# Designing a minibinder for a mycothiol maleylpyruvate isomerase-like protein

This site asks a binder to cover a small patch of valine and methionine side chains surrounded by arginines, aspartates and glutamates. Burying nonpolar surface is favorable, but burying a neighboring charge without a partner is costly. The target is a mycothiol maleylpyruvate isomerase-like protein from Micromonosporaceae, and the binder is a helical protein of 81 residues.

Target sequence: MPAEDFRAAVQRLLAQVGHWETGRWSALATGTPGTRGDLVHALVQRLADLAADAESRPRRPVPREPDTTLPDQLRVMTGDLLAADAPTAALDRATADILDTRRHL

Starting binder: MSREEELEEVKERLKNVIRFMVKFHFDDEEEQEENYEKHVNMLDEMYEQLDFSLSPNEVFEIYAEALIEAVVEAARRARRR

Folding the sequences together gives this model.
């Protein structure tokens, strides 16, 4: 069920941010340094790193693209992580990271 | 905006998803271009068989999932070589 919990967390985040325009992404995050775009970009990077670790491949920087593409990047990294057959601990970490990020949006 | 215009915007958005994925998953520019073209051709074929009962948002969600799975599999195969 960890994969289902992870998918559900991603879908809730996508529902929250999926239609945000540039200005909303540029607003400061709540209770932590940086913009909302900075936070979600960092989340995308952490999801990418978890997938790389699960497949024993090197971590790679996610290219910084316009923030309005962040929902699509989340979809991509969700696919990567699920395809990696990541262990329960990695999926639980990904879910926790999503929830923590949402607290600061 | 008409449904046709929305579907063209969806197609461009899906091409951008493919571009991001190949840029992230492949190091070699020639390999990136080959995989971009391959998956854009796949997208073109999917659009030729488009289910007109689907909304543009449904087309995006369904087609994005299929394309992501395809590119991820291509990247995994390339790494096994």
């Amino acid at each position: 069920m960890p994969a289902e919990d992870f998918r559900a967390a991603v879908q809730r985040l996508l529902a929250q941010v999926g239609h945000w325009e540039t200005g909303r992404w540029s607003a400061l995050a709540t209770g932590t340094p940086g913009t909302r775009g900075d936070l979600v970009h960092a989340l995308v990077q952490r999801l990418a790193d978890l997938a790389a670790d699960a497949e024993s491949r090197p971590r790679r920087p996610v290219p910084r693209e316009p923030d309005t593409t962040l929902p699509d990047q989340l979809r991509v990294m969700t696919g990567d992580l699920l395809a990696a057959d990541a262990p329960t601990a990695a999926l639980d970490r990904a879910t926790a990271d999503i929830l923590d990020t949402r607290r600061h949006l | 905006m008409s449904r046709e215009e929305e579907l063209e915007e969806v197609k461009e958005r899906l091409k951008n998803v493919i571009r991001f994925m190949v840029k992230f998953h492949f190091d070699d520019e020639e390999e990136q271009e080959e995989n971009y073209e391959k998956h854009v051709n796949m997208l073109d074929e999917m659009y030729e068989q488009l289910d007109f009962s689907l909304s543009p948002n449904e087309v995006f969600e369904i087609y994005a999932e299929a394309l992501i799975e395809a590119v991820v599999e291509a990247a995994r195969r390339a790494r096994r070589r």

All structures here are predicted, and every effect reflects a computed interface score rather than a measurement.

Binder helix 1 initially lies across target Val62, Val76 and Met77, while helix 3 meets target Glu55, Arg75 and Asp80. Each round makes one or two swaps in the parent sequence, meaning the best binder so far. Target residues are always labeled as such.

## Round 1: positions 24 and 26

Phe24Ile with Phe26Asp scores far below the parent sequence. Phe24, on helix 1, normally rests against target Ala48, Arg60, Val62 and Met77, while loop residue Phe26 only grazes target Arg60. The variant cannot be placed reliably on the target, and the two swaps cannot be judged separately.

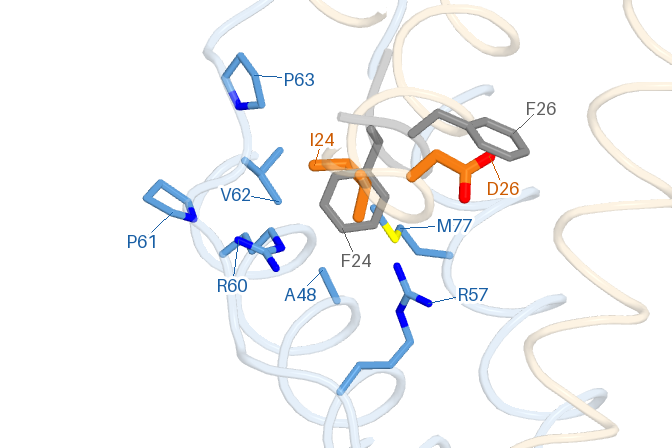
Phe24Ile and Phe26Asp near target Arg60, Val62 and Met77, with old side chains in gray, new ones in orange and target residues in blue. Here and below, any dashes link polar atoms that lie close in one sampled model; the discussion ignores those that don't recur across predictions.

## Round 2: positions 17 and 76

Together, Val17Ile and Arg76Lys are predicted to diminish binding sharply. On helix 1, Ile17 only brushes target Asp72, which valine lay against. On helix 3, Lys76 keeps neither arginine's salt bridge to target Glu55 nor its hydrogen bond to the backbone of target Ala83. The binder shifts and loses polar links to target Arg60, so the disturbance extends beyond the swapped positions.

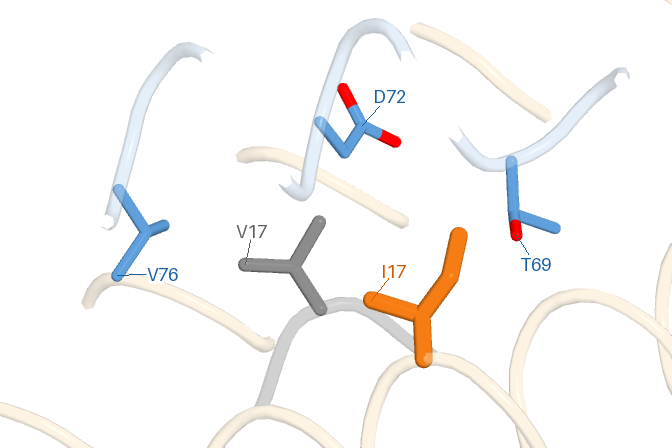
Val17Ile beside target Thr69, Asp72 and Val76.

## Round 3: positions 25 and 27

His25Gly plus Asp27Glu is greatly inferior by the score. In the parent sequence, His25 hydrogen-bonds to target Asp80 and Asp27 pairs with target Arg60. No dependable complex emerges for the variant. Glycine may loosen the end of helix 1, or the longer acid may fit the loop poorly.

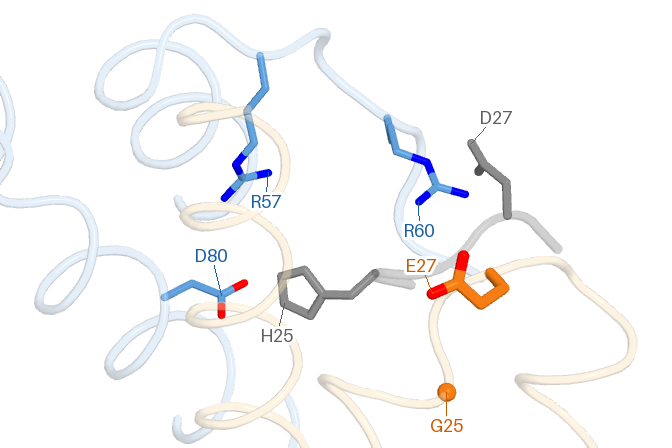
His25Gly and Asp27Glu, overlaid on the parent pose near target Arg57, Arg60 and Asp80.

## Round 4: positions 17 and 68

With Val17His and Ile68Leu, the design falls far below the parent sequence in score. His17 keeps the contact with target Asp72 and adds target Val76. On helix 3, Leu68 still touches target Val76 but trades target Arg75 for Gly79. These modest changes do not readily explain so large a drop.

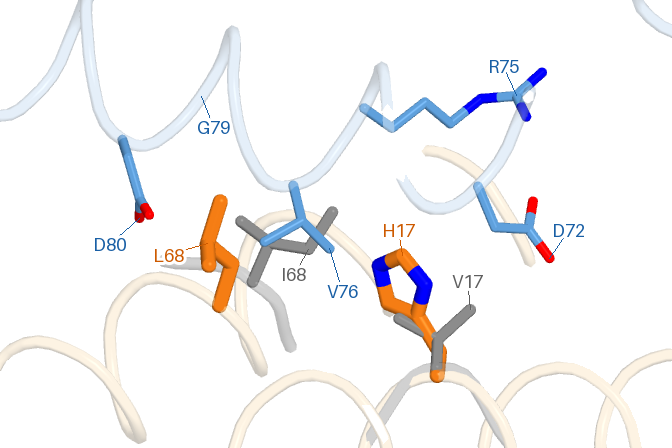
Val17His and Ile68Leu with target Asp72, Arg75, Val76 and Gly79.

## Round 5: position 20

Phe20Gly is predicted to diminish binding severely. The helix 1 ring covers target Val62, Gln73, Val76 and Met77, and without it the binder's placement becomes uncertain. Glycine probably leaves the nonpolar patch uncovered, and it may also destabilize the helix.

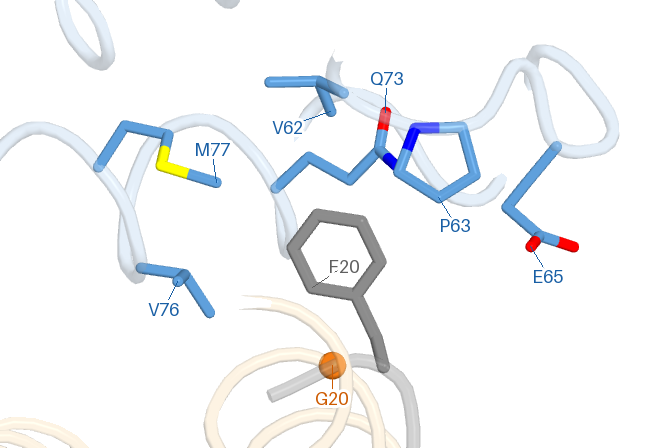
Phe20Gly facing target Val62, Gln73, Val76 and Met77.

## Round 6: position 24

Phe24Asp scores about level with the parent sequence and is not kept. Aspartate gives up the ring's contacts with target Ala48 and Val62, but retains target Met77 and the backbone hydrogen bond to target Arg60. A new salt bridge to target Arg57 may offset both the lost packing and the like charge of nearby target Asp80.

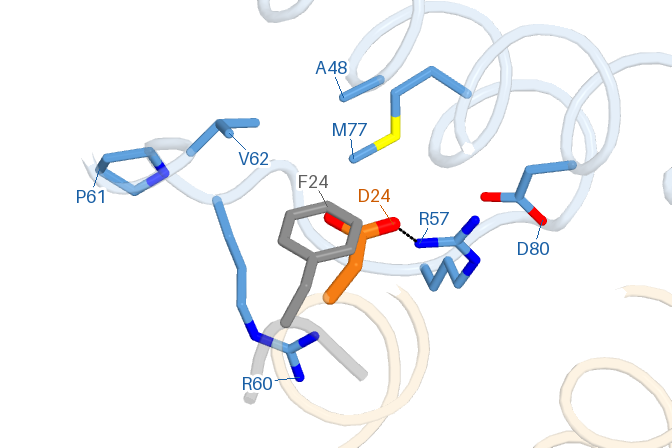
Phe24Asp among target Arg57, Arg60, Met77 and Asp80.

## Round 7: positions 17 and 72

By the score, Val17Tyr with Val72Asp is far inferior. The original valines lie against target Asp72 and Asp80, respectively, and the variant has no trustworthy docked arrangement. An acid facing target Asp80 could be repelled, and tyrosine could crowd position 17.

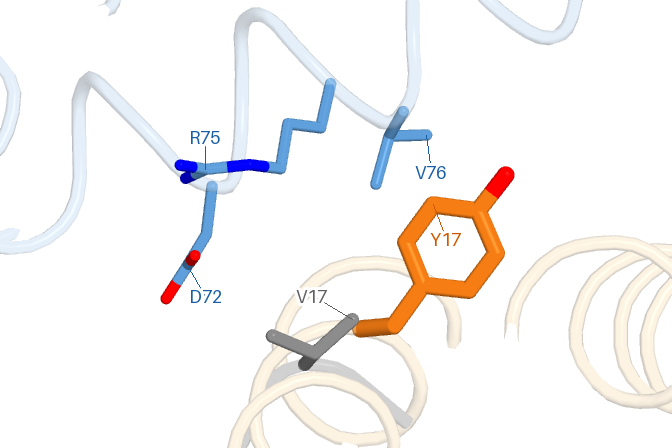
Val17Tyr near target Asp72, Arg75 and Val76.

## Round 8: position 24

Phe24Trp scores far below the parent sequence. Phenylalanine fits among target Ala48, Arg60, Val62 and Met77, whereas tryptophan yields no convincing complex. The larger double ring may exceed the available space.

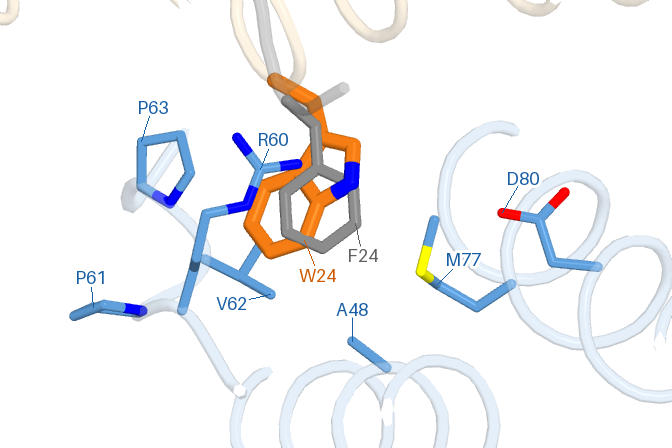
Phe24Trp with target Ala48, Arg60, Val62 and Met77.

## Round 9: position 20

Predicted binding diminishes steeply with Phe20Asn. The ring over target Val62, Val76 and Met77 is gone, and the binder finds no clear position. Asparagine and glycine both fare badly, suggesting that a small side chain cannot cover this patch.

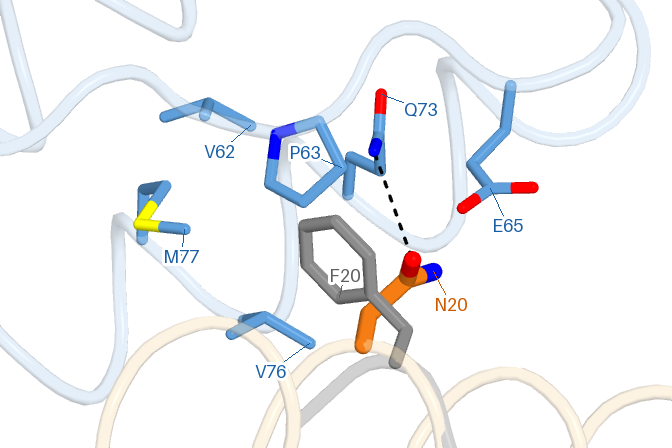
Phe20Asn opposite target Val62, Gln73, Val76 and Met77.

## Round 10: position 31

Glu31Leu is much inferior by the score. Glu31 sits on helix 2 with no persistent target contact, yet the leucine variant cannot be docked with confidence. The interface contacts do not explain this result.

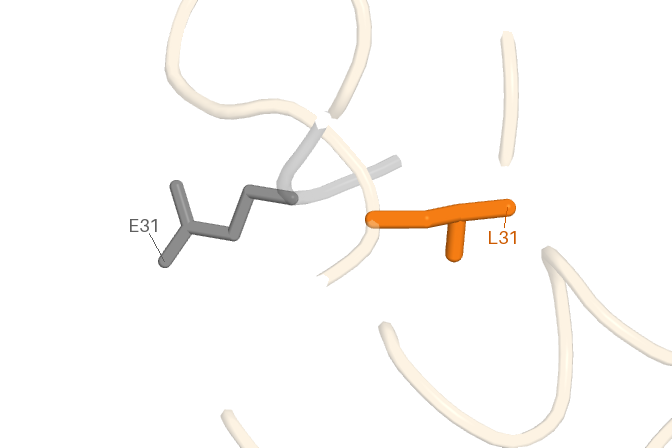
Glu31Leu, with no target residue close enough to draw.

## Round 11: positions 23 and 24

Lys23Tyr with Phe24Asp leaves the score essentially unchanged, so the parent sequence stays. Tyr23 loses lysine's salt bridge to target Glu65, still touches target Pro63, and adds packing and a backbone hydrogen bond with target Arg60. Asp24 again pairs with target Arg57, while binder Arg19 takes over target Glu65. The gains and losses appear to balance.

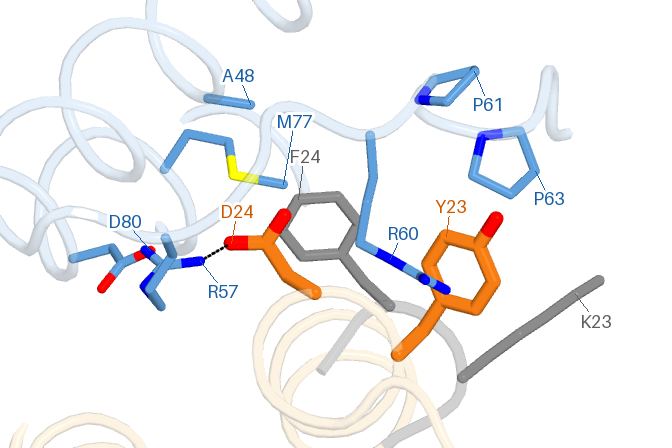
Lys23Tyr and Phe24Asp near target Arg57, Arg60, Pro63 and Asp80.

## Round 12: positions 13 and 65

Arg13Thr and Glu65Lys together score far below the parent sequence. On helix 1, the salt bridge from Arg13 to target Asp72 gives way to a glancing contact. On helix 3, Lys65 puts a positive charge near target Arg7, which glutamate only skimmed. Binder Arg79 also loses its bridge to target Glu55, making poorer charge matching a plausible cause.

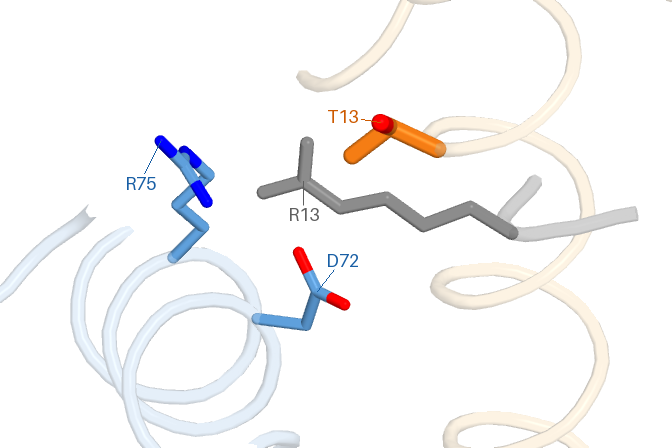
Arg13Thr beside target Asp72 and Arg75.

## Round 13: positions 60 and 65

Combining Phe60Glu with Glu65Asp is predicted to diminish binding greatly. Phe60, on helix 3, leans on target Arg75, but neither new acid holds a target contact. The binder moves, and Ile68 leaves target Arg75 and Val76. Opposite charge may be no substitute for a ring against this arginine, though the second swap clouds that reading.

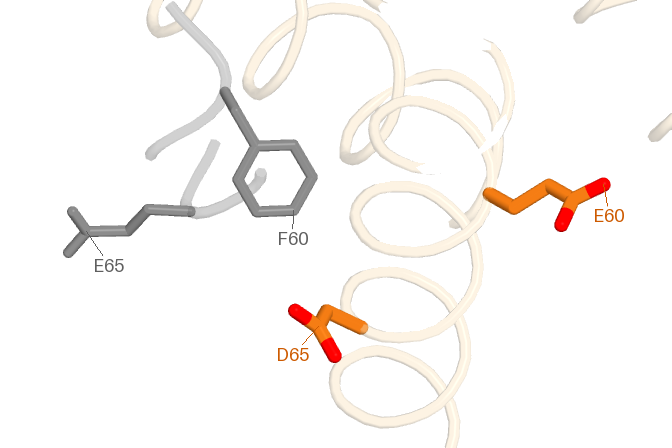
Phe60Glu and Glu65Asp, with the old binder overlaid on the new pose and no target residue in drawing range.

## Round 14: positions 50 and 76

Leu50Ala with Arg76Lys scores above the parent sequence, and both swaps carry forward. Loop position 50 has no lasting target contact before or after. Lys76 keeps the hydrogen bond to the backbone of target Ala83 but here lacks the bridge to target Glu55. Nothing in these contacts accounts for the gain.

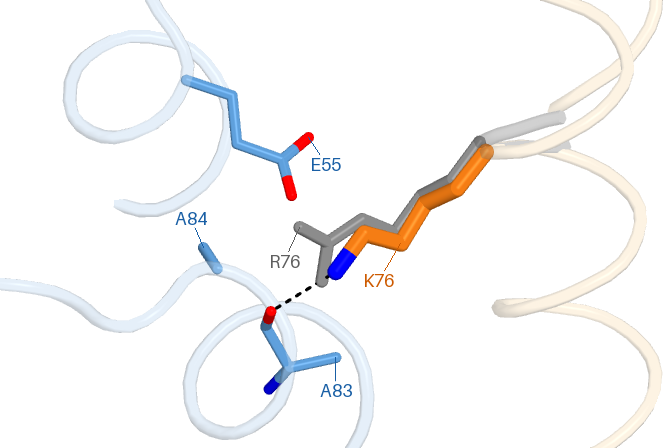
Arg76Lys near target Glu55, Ala83 and Ala84.

## Round 15: positions 21 and 26

Met21Phe plus Phe26Gln scores far below the new parent sequence. Met21, on helix 1, normally touches target Val76, and Phe26 lightly meets target Arg60. The variant has no reliable placement. A rigid ring may fit worse than flexible methionine, or Phe26, also replaced in round 1, may support the binder's own shape.

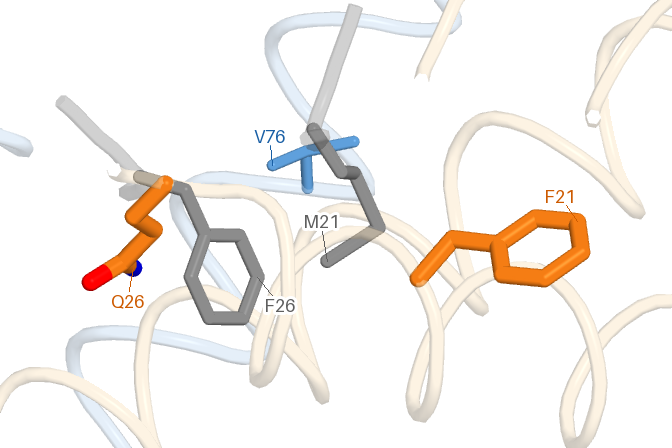
Met21Phe and Phe26Gln, overlaid on the parent pose near target Val76.

## Round 16: position 17

Val17Ile is predicted to boost binding and joins the parent sequence. Isoleucine sits against target Asp72 as valine did, perhaps filling the space a little better. This design differs from the poorly scoring round 2 variant only by Leu50Ala. That loop swap therefore matters in this background, possibly by changing how the helices settle together.

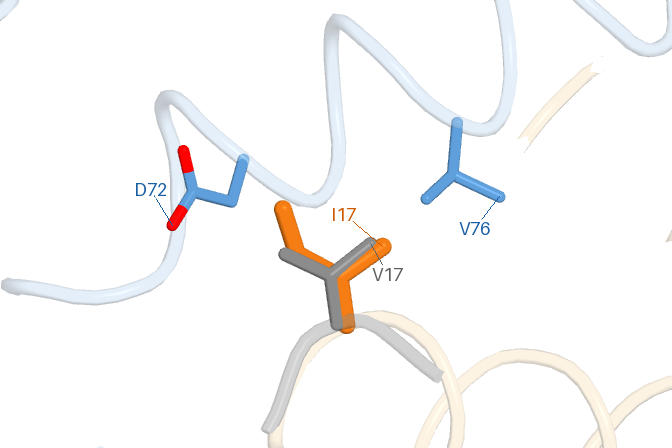
Val17Ile beside target Asp72 and Val76.

## Round 17: position 24

On the updated parent sequence, Phe24Trp is far inferior by the score. Phenylalanine's fit against target Ala48, Arg60, Val62 and Met77 gives way to an uncertain complex, as in round 8. The repeat supports the idea of a size limit.

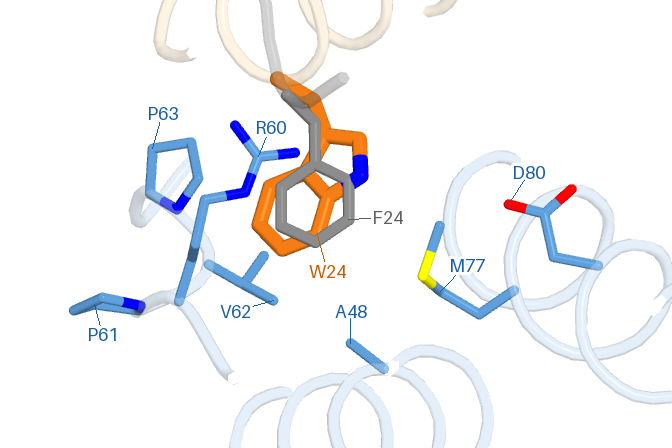
Phe24Trp near target Ala48, Arg60, Val62 and Met77.

## Round 18: positions 20 and 24

Phe20Trp with Phe24Asp sharply diminishes predicted binding. Trp20 leaves target Val62, Val76 and Met77 and lies against the more polar target Glu65, Thr69, Asp72 and Gln73. Asp24 makes a backbone hydrogen bond to target Arg57 but no salt bridge, and sits near target Asp80. Because Phe24Asp alone was neutral in an earlier background, the displaced ring is the likelier cause.

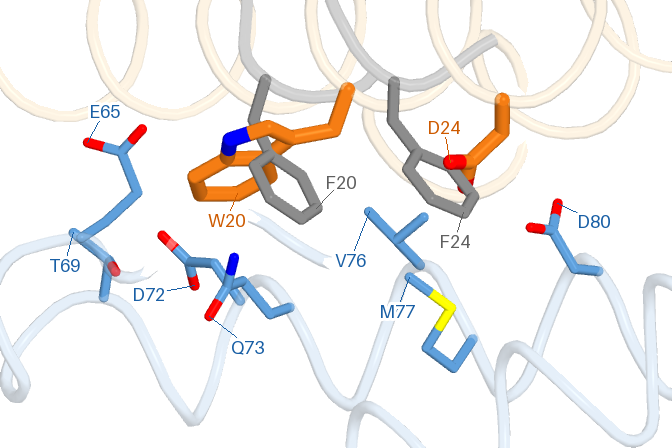
Phe20Trp and Phe24Asp with target Glu65, Thr69, Asp72, Gln73 and Asp80.

## Round 19: position 57

Asn57Glu scores on a par with the parent sequence and is not adopted. Neither side chain at this helix 3 position steadily touches the target, which is consistent with the lack of effect.

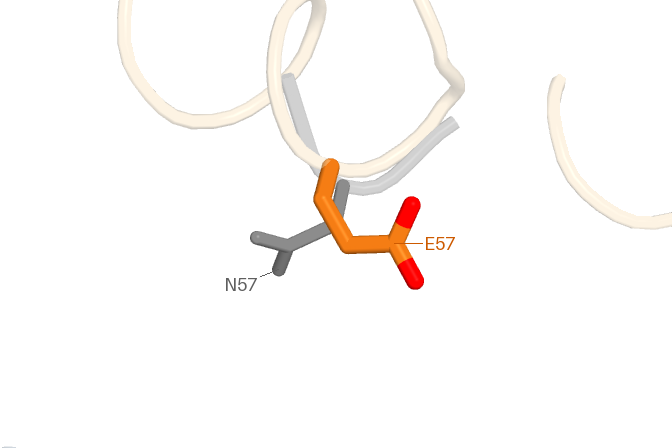
Asn57Glu, with no target residue near enough to show.

## The resulting design

The best design comes from round 16. It carries Val17Ile, Leu50Ala and Arg76Lys, scores above the starting binder, and has a confidently predicted interface.

Final binder: MSREEELEEVKERLKNIIRFMVKFHFDDEEEQEENYEKHVNMLDEMYEQADFSLSPNEVFEIYAEALIEAVVEAAKRARRR

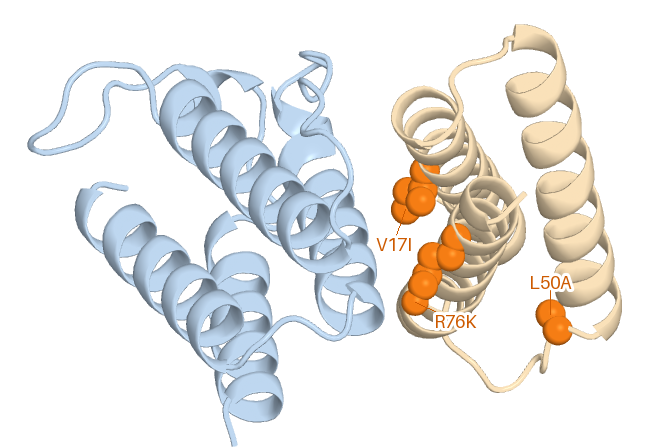
The final complex, with the target in pale blue, the binder in pale orange and side chains changed from the start as orange spheres.

## What this target wants

The predictions favor a nonpolar center on helix 1, with Phe20 over target Val62, Val76 and Met77, flanked by Met21 and a branched aliphatic residue at 17. Position 24 accepts either phenylalanine for packing or aspartate that reaches target Arg57. On helix 3, Phe60 and Ile68 lie against target Arg75, and Val72 against target Asp80.

Around that center, the models favor matched polar partners: Arg13 with target Asp72, Lys23 with target Glu65, His25 with target Asp80, Asp27 with target Arg60, and Glu61 with target Arg75. In the final model, both Lys76 and Arg79 bridge to target Glu55.

The predictions argue against small residues at 20, tryptophan at 24 and leucine at 31. Paired swaps warn more tentatively against tryptophan at 20, broken salt bridges and like charges facing each other. Ile17 and Lys76 are favored together only alongside Ala50, so residues away from the interface deserve attention too.